Designing a minibinder against a TNase-like domain-containing protein

The target is a TNase-like domain-containing protein: MYKYKAKAGKIIDGDTIDVVVDVGFKITVSQRIRLAGINTPETFRRKKNSEEYKRGIAAKNYLKKRLAENKNEITLETAKDPDLYGRYLGTIIVKDSNISLNDELLKKGHATVYKK

The starting binder is: QSEEEREYERYKRRLAEVLHMLENGVTVTVTVDNGDGTVEAVARTRRELIEAAQHAAEEDRREFLRMLEEVQ

This is the structural model for those sequences.
């Protein structure tokens, strides 16, 4: 388990983001992170008027808002190895909260528990 | 201590964290802006990070590799 400070980069959907570390001299290091322990509604290849799509966009917007409120500054806890699907799982923590954004999404009803 | 010195020390700390991740088997993407565009490379080791840095403009490359040597 690694713990490091980074910035949130591209927000892919409600449970997937890129995290970015600026190491100077016009060099950056990034990692794509899947939020551990949760699942948000799917938006890929869904009709935009569907309830699933609407809920997925709401989850993504909640995540985007919370990150922006914290200047996209995060503490990331991530696993050493990818999961069964090749994804790096992580827990995202922001300064203004004592629970993770993973848990915020669950508590707010944007995400469901996922253990795979 | 000047703002430039504080910024350099922040870069060193971040780089040390990156090296720690690589030592423990984490794979990262390195992006280099060389003035004409950007180059992306996958890095799994310190050596691969050094290889990615070769794409940087000469001064940036020299400074980054010097900083990398300072990080233990």
């Amino acid at each position: 388990m690694y713990k490091y400070k980074a910035k949130a980069g591209k927000i892919i959907d409600g449970d997937t983001i890129d995290v970015v570390v600026d190491v100077g001299f016009k060099i950056t290091v990034s990692q794509r992170i899947r939020l551990a322990g949760i699942n948000t509604p799917e938006t890929f290849r869904r009709k935009k008027n569907s309830e699933e799509y609407k809920r997925g966009i709401a989850a993504k917007n909640y995540l985007k808002k919370r990150l922006a409120e914290n200047k996209n500054e995060i503490t990331l806890e991530t696993a050493k190895d990818p999961d069964l699907y090749g994804r790096y799982l992580g827990t995202i923590i922001v300064k203004d909260s004592n629970i993770s954004l993973n848990d915020e999404l669950l508590k707010k009803g944007h995400a469901t528990v996922y253990k795979k | 201590q000047s703002e430039e010195e504080r910024e350099y020390e922040r870069y060193k700390r971040r780089l040390a964290e990156v090296l720690h991740m690589l030592e423990n088997g984490v794979t990262v993407t390195v992006t280099v802006d060389n003035g004409d565009g950007t180059v992306e490379a996958v890095a799994r080791t310190r050596r691969e990070l050094i290889e990615a840095a070769q794409h940087a403009a000469e001064e940036d490359r020299r400074e980054f590799l010097r900083m990398l040597e300072e990080v233990q």

All structures and binding outcomes here are computed predictions, not measurements.

Problem: Phe64, in the binder's third helix, rests against target Val23, Phe25 and Ile27. Is changing phenylalanine 64 to tyrosine likely to reinforce the interaction?

Solution: No, it is predicted to stay about the same. Tyrosine loses Val23 but keeps Phe25 and Ile27, so either ring seems to serve. The starting design remains the incumbent, the best so far, on which each variant is built.

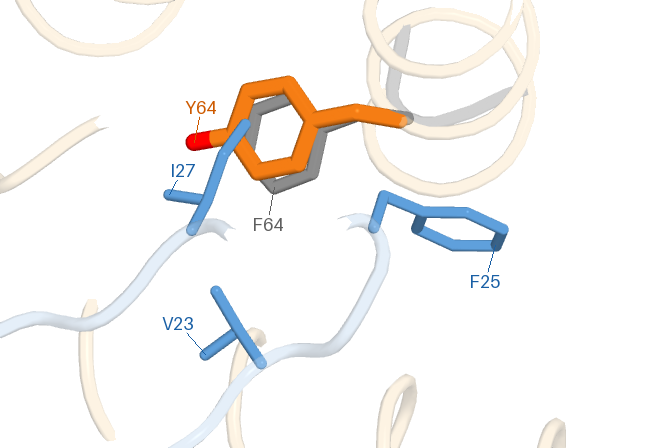
Binder phenylalanine 64 (gray) to tyrosine (orange), with target Val23, Phe25 and Ile27 (blue). The close-ups each come from a single predicted structure, whose polar contacts are dashed; some don't hold up in repeat predictions, and the text doesn't count them.

Problem: Asp33, on the binder's first strand, touches target Lys26, and their backbones share a hydrogen bond. Should aspartate 33 to glutamate be avoided?

Solution: Not necessarily; it is modelled as neutral, and the incumbent stays. Both contacts persist, probably because charge and backbone are preserved.

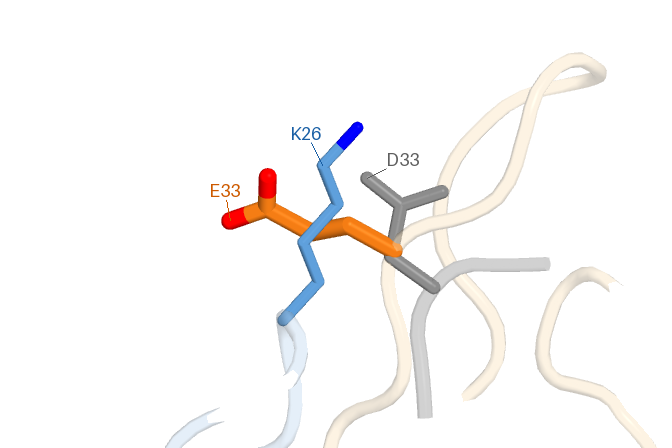
Aspartate 33 to glutamate, with target Lys26.

Problem: Val30, on the same strand, only grazes target Ile27, Thr28 and Val29. Does valine 30 to tyrosine make the predicted association less stable?

Solution: Yes, far less stable in the model. Tyrosine meets target Val29, and binder Glu17 and His20 gain contacts, but binder Asn24 and Thr27 lose their hydrogen bonds to target Tyr2 and Tyr88, respectively. The bulky ring may shift how the binder sits.

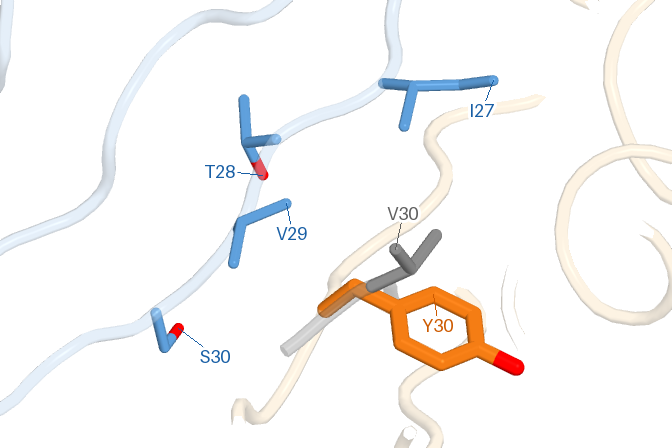
Valine 30 to tyrosine, with target Ile27 through Ser30.

Problem: Leu15, in the binder's first helix, brushes target Val23. Is leucine 15 to arginine likely to reinforce the interaction?

Solution: No, it is predicted to be severely undermined, and the binder cannot be placed reliably. A long, charged side chain may be hard to accommodate beside this nonpolar patch.

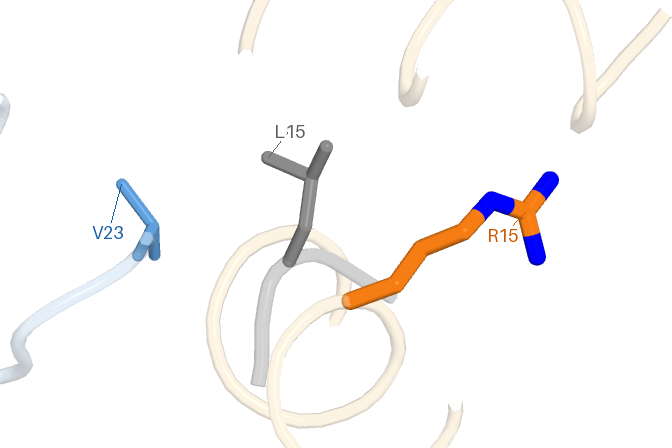
Leucine 15 to arginine, with target Val23.

Problem: Arg14, in the binder's first helix, lies against target Val21 and hydrogen-bonds to the backbone of target Asp22. Should arginine 14 to asparagine be avoided?

Solution: Yes, predicted binding drops. Asparagine keeps both contacts and adds target Tyr4, but the helix's other contacts rearrange: binder His20 trades target Tyr2 for Lys80, and binder Met21 trades target Tyr4 for Gln31. Losing a positive charge near Asp22 may be the cost.

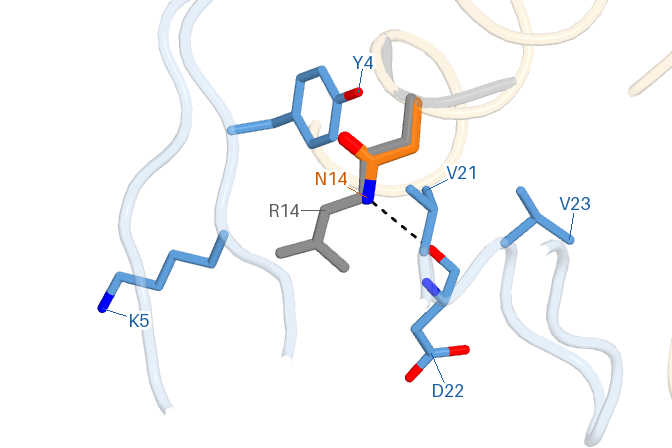
Arginine 14 to asparagine, with target Tyr4, Val21 and Asp22.

Problem: Glu17, in the binder's first helix, hardly reaches target Tyr4. Does glutamate 17 to alanine make the modelled association less stable?

Solution: No, it is predicted to become more stable, and this variant is the new incumbent. Alanine nestles against target Tyr2 and Tyr4, whose rings probably suit a methyl group better than a long acidic side chain.

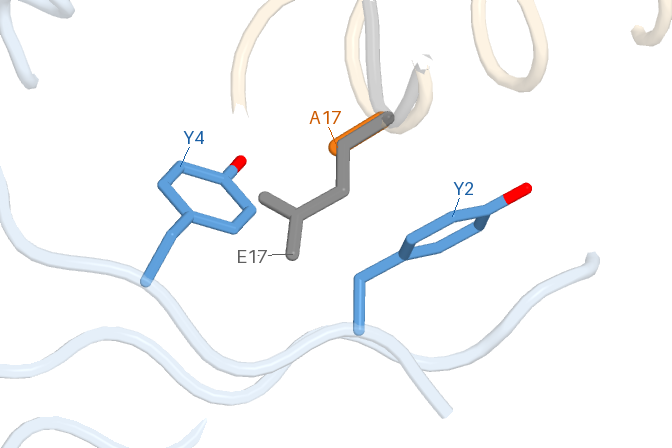
Glutamate 17 to alanine, with target Tyr2 and Tyr4.

Problem: Tyr11, in the binder's first helix, spans target Asp22, Val23 and Gly24. Is tyrosine 11 to asparagine likely to reinforce the interaction?

Solution: No, it is expected to be undermined. Asparagine reaches only Val23, suggesting that the ring's broad coverage matters.

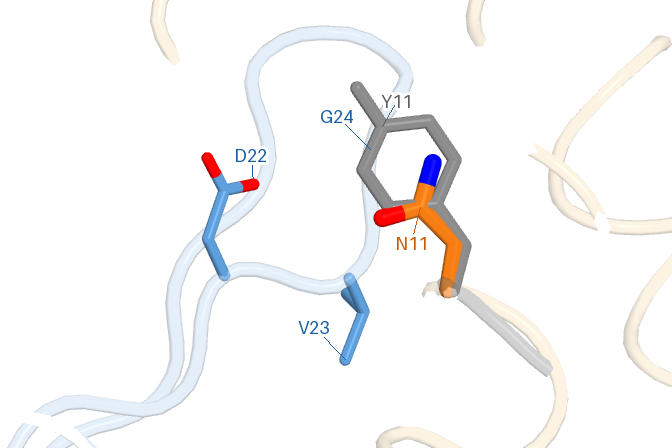
Tyrosine 11 to asparagine, with target Asp22, Val23 and Gly24.

Problem: Thr31, on the binder's first strand, forms a backbone-to-backbone hydrogen bond with target Thr28. Should threonine 31 to isoleucine be avoided?

Solution: Yes, predicted binding drops sharply, and no dependable complex emerges. Isoleucine generally suits strands, so the missing hydroxyl is a possible cause.

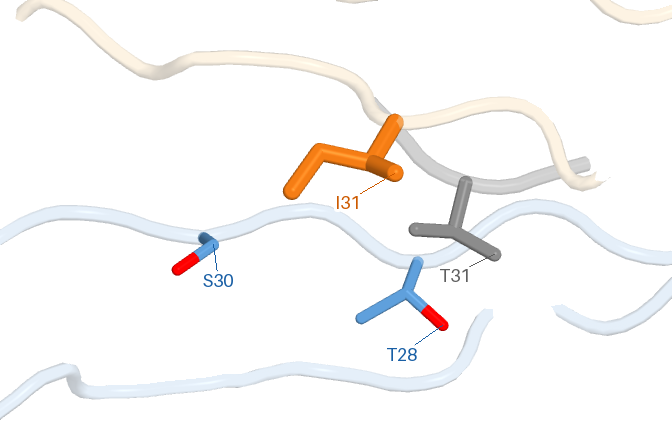
Threonine 31 to isoleucine, with target Thr28 and Ser30.

Problem: His20, in the incumbent's first helix, touches target Tyr2 and Lys80 and hydrogen-bonds to the latter's backbone. Does histidine 20 to aspartate make the modelled association less stable?

Solution: Yes, computed stability falls. Aspartate touches both residues but bonds to Tyr2 instead. Unlike histidine, a charged aspartate cannot donate a hydrogen bond to a backbone carbonyl, which may explain the decline.

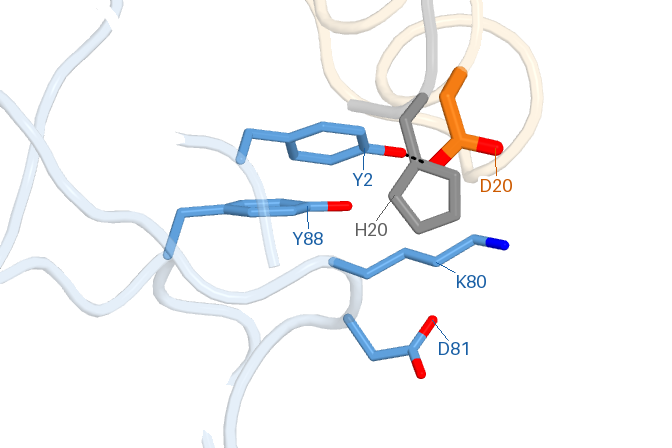
Histidine 20 to aspartate, with target Tyr2 and Lys80.

Problem: Asn24, late in the incumbent's first helix, leans on target Pro82. Is asparagine 24 to glutamine likely to reinforce the interaction?

Solution: No, it is predicted to weaken. Glutamine leaves Pro82 and merely skims target Lys80 and Asp81, so the longer amide seems a poorer fit for this loop.

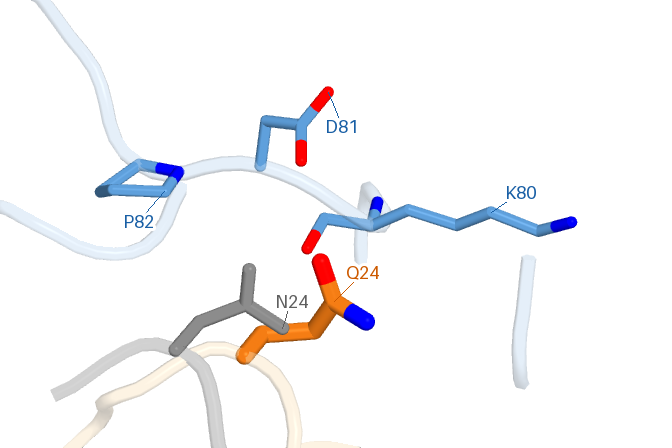
Asparagine 24 to glutamine, with target Lys80, Asp81 and Pro82.

Problem: Binder Thr31 pairs through its backbone with target Thr28. Should threonine 31 to leucine be avoided?

Solution: Yes, computed binding falls steeply, leaving the binder's position uncertain. Leucine branches differently from isoleucine yet fares similarly, which hints that their shared nonpolar character is the trouble.

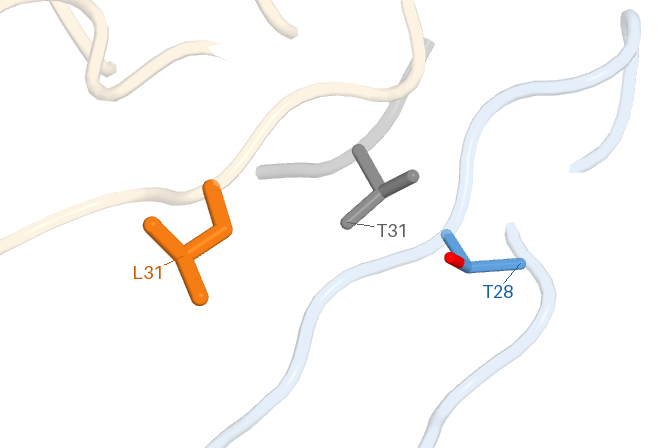
Threonine 31 to leucine, with target Thr28.

Problem: Valine nearly matches the shape of binder Thr31, the backbone partner of target Thr28. Does threonine 31 to valine make the predicted association less stable?

Solution: Yes, much less stable in the model, with no trustworthy bound arrangement. Valine swaps a hydroxyl for a methyl, so the hydroxyl appears important, though the backbone contact does not explain why.

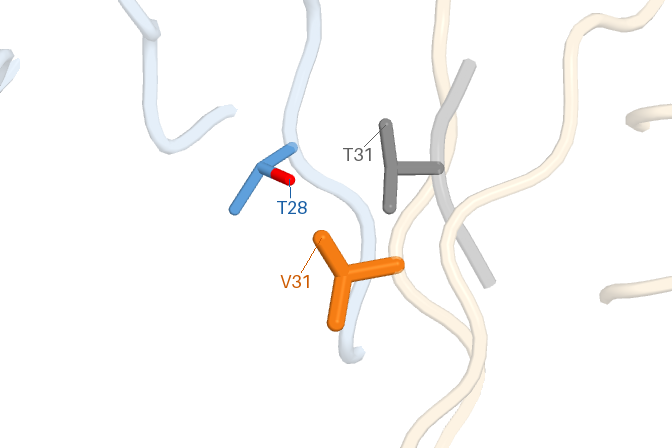
Threonine 31 to valine, with target Thr28.

Problem: Asp60, in the binder's third helix, sits against target Phe25. Is aspartate 60 to valine likely to reinforce the interaction?

Solution: No, it is expected to be left much as is, and the incumbent stays. Valine also touches Phe25, apparently gaining little from being nonpolar.

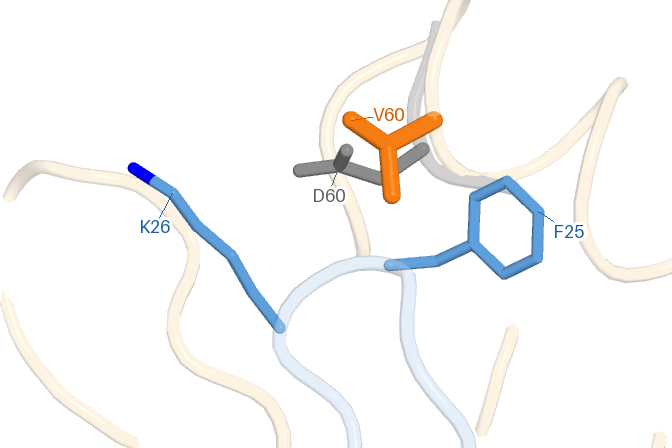
Aspartate 60 to valine, with target Phe25 and Lys26.

Problem: With Ala17 in the binder, its Arg14 touches target Tyr4 and Val21 and bonds to the backbone of target Asp22. Should arginine 14 to asparagine be avoided in this setting?

Solution: Yes, modelled binding drops. Asparagine keeps Val21 and Asp22 but loses Tyr4, while binder His20 gains a hydrogen bond to target Tyr2. The earlier asparagine variant also ranks lower despite touching Tyr4, so arginine's charge or length is the likelier explanation.

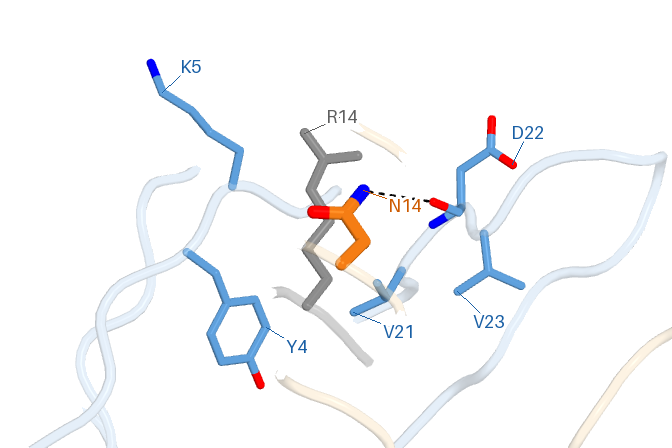
Arginine 14 to asparagine, with target Tyr4, Val21 and Asp22.

Problem: Val18, in the binder's first helix, presses on target Val29. Does valine 18 to tryptophan make the modelled association less stable?

Solution: Yes, predicted stability falls greatly, and no convincing placement is found. The double ring is probably too large for the space that valine fills.

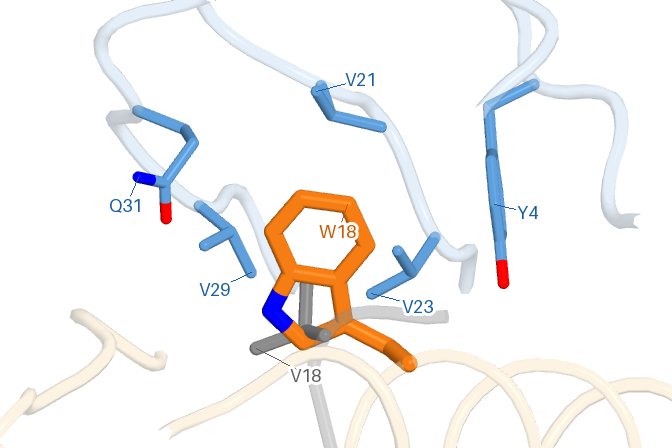
Valine 18 to tryptophan, with target Tyr4, Val21, Val23, Val29 and Gln31.

Problem: Binder Asp60 contacts target Phe25. Is aspartate 60 to glycine likely to reinforce the interaction?

Solution: No, the prediction is about the same, and the mutation is not kept. Glycine scarcely meets Phe25, suggesting that the side chain here contributes little.

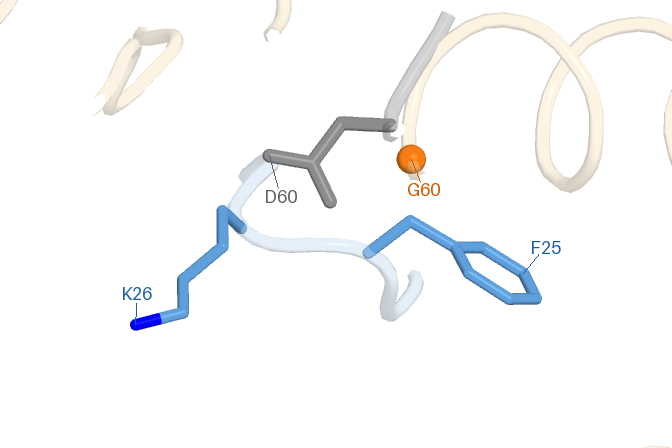
Aspartate 60 to glycine, with target Phe25 and Lys26.

Problem: Leu49, in the binder's second helix, makes no consistent contact with the target. Should leucine 49 to phenylalanine be avoided?

Solution: No, it boosts predicted binding and joins Ala17 in the new incumbent. Phenylalanine reaches target Val29, although binder Phe64 loses target Val23. The larger ring plausibly fills a nonpolar gap over the target's strand.

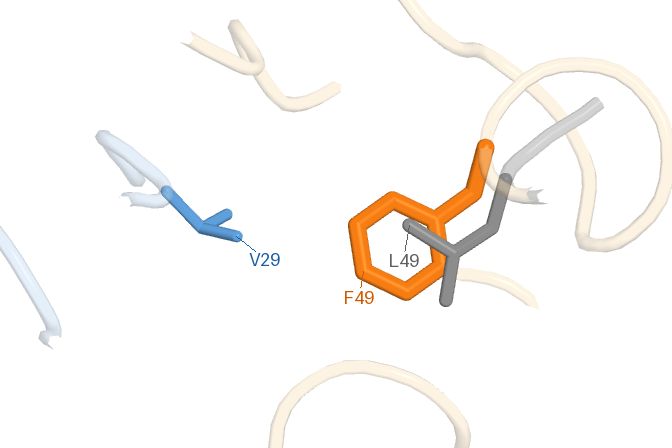
Leucine 49 to phenylalanine, with target Val29.

Problem: Binder His20 still touches target Tyr2 and Lys80 and bonds to the Lys80 backbone. With binder Phe49 present, does histidine 20 to aspartate make the predicted association less stable?

Solution: Yes, it is computed to be less stable. Aspartate touches and hydrogen-bonds to Tyr2 but loses Lys80 altogether. Both aspartate variants lack the backbone bond, making that a plausible common cause.

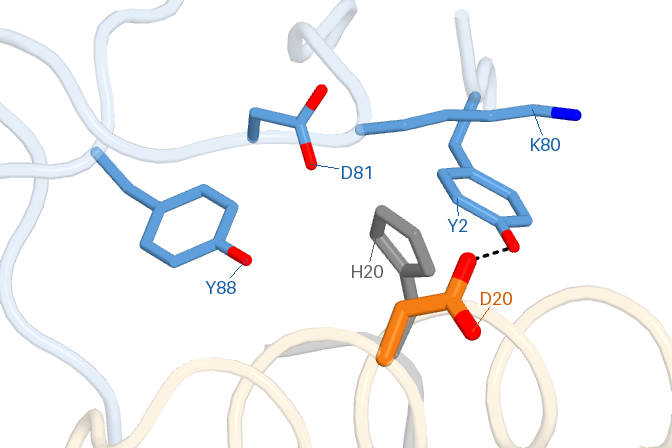
Histidine 20 to aspartate, with target Tyr2 and Lys80.

Problem: Binder Tyr11 covers target Asp22, Val23 and Gly24. Is tyrosine 11 to glutamine likely to reinforce the interaction?

Solution: No, it is predicted to be greatly undermined. Glutamine keeps only Gly24. Binder Val18 gains target Val21, but binder Tyr8, Arg14 and Ala17 lose target Phe25, Tyr4 and Tyr2, respectively. The ring may help seat the whole first helix.

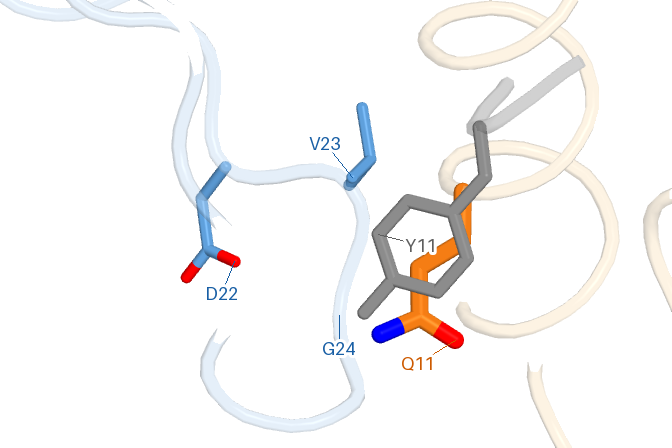
Tyrosine 11 to glutamine, with target Asp22, Val23 and Gly24.

The best design overall carries glutamate 17 to alanine and leucine 49 to phenylalanine. It is predicted to bind better than the starting design, with a confidently modelled interface: QSEEEREYERYKRRLAAVLHMLENGVTVTVTVDNGDGTVEAVARTRREFIEAAQHAAEEDRREFLRMLEEVQ

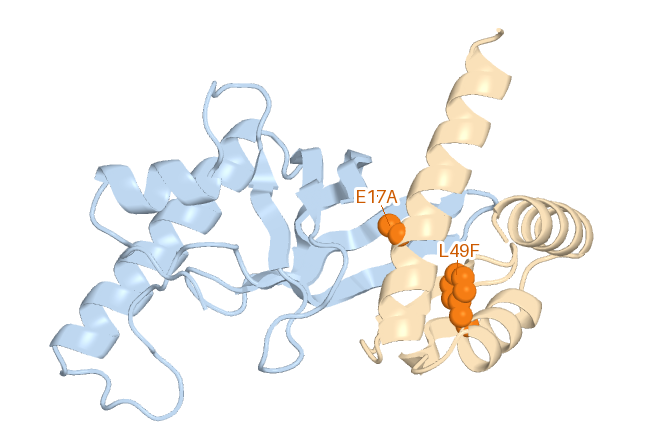
The final complex, with the target pale blue, the binder pale orange and the mutated side chains as orange spheres.

The predictions favor a binder whose strand pairs with the target's backbone, joining binder Thr29, Thr31 and Asp33 to target Ser30, Thr28 and Lys26. Along the binder's first helix, they favor a broad ring at 11 over target Asp22 to Gly24, arginine at 14 near target Asp22, and a small alanine at 17 against target Tyr2 and Tyr4. Binder His20 and Asn24 suit the target loop holding Lys80 and Pro82. Target Val29 is best served by nonpolar neighbors: the binder's compact Val18 and Val28 and its aromatic Phe49.

The binder's third helix lies against target Phe25 and tolerates the mutations tried at 60 and 64, as the strand tolerates glutamate at 33. The predictions argue against bulky rings at binder positions 18 and 30, arginine at 15, nonpolar replacements for Thr31, amides at 11 and 14, aspartate at 20 and a longer amide at 24.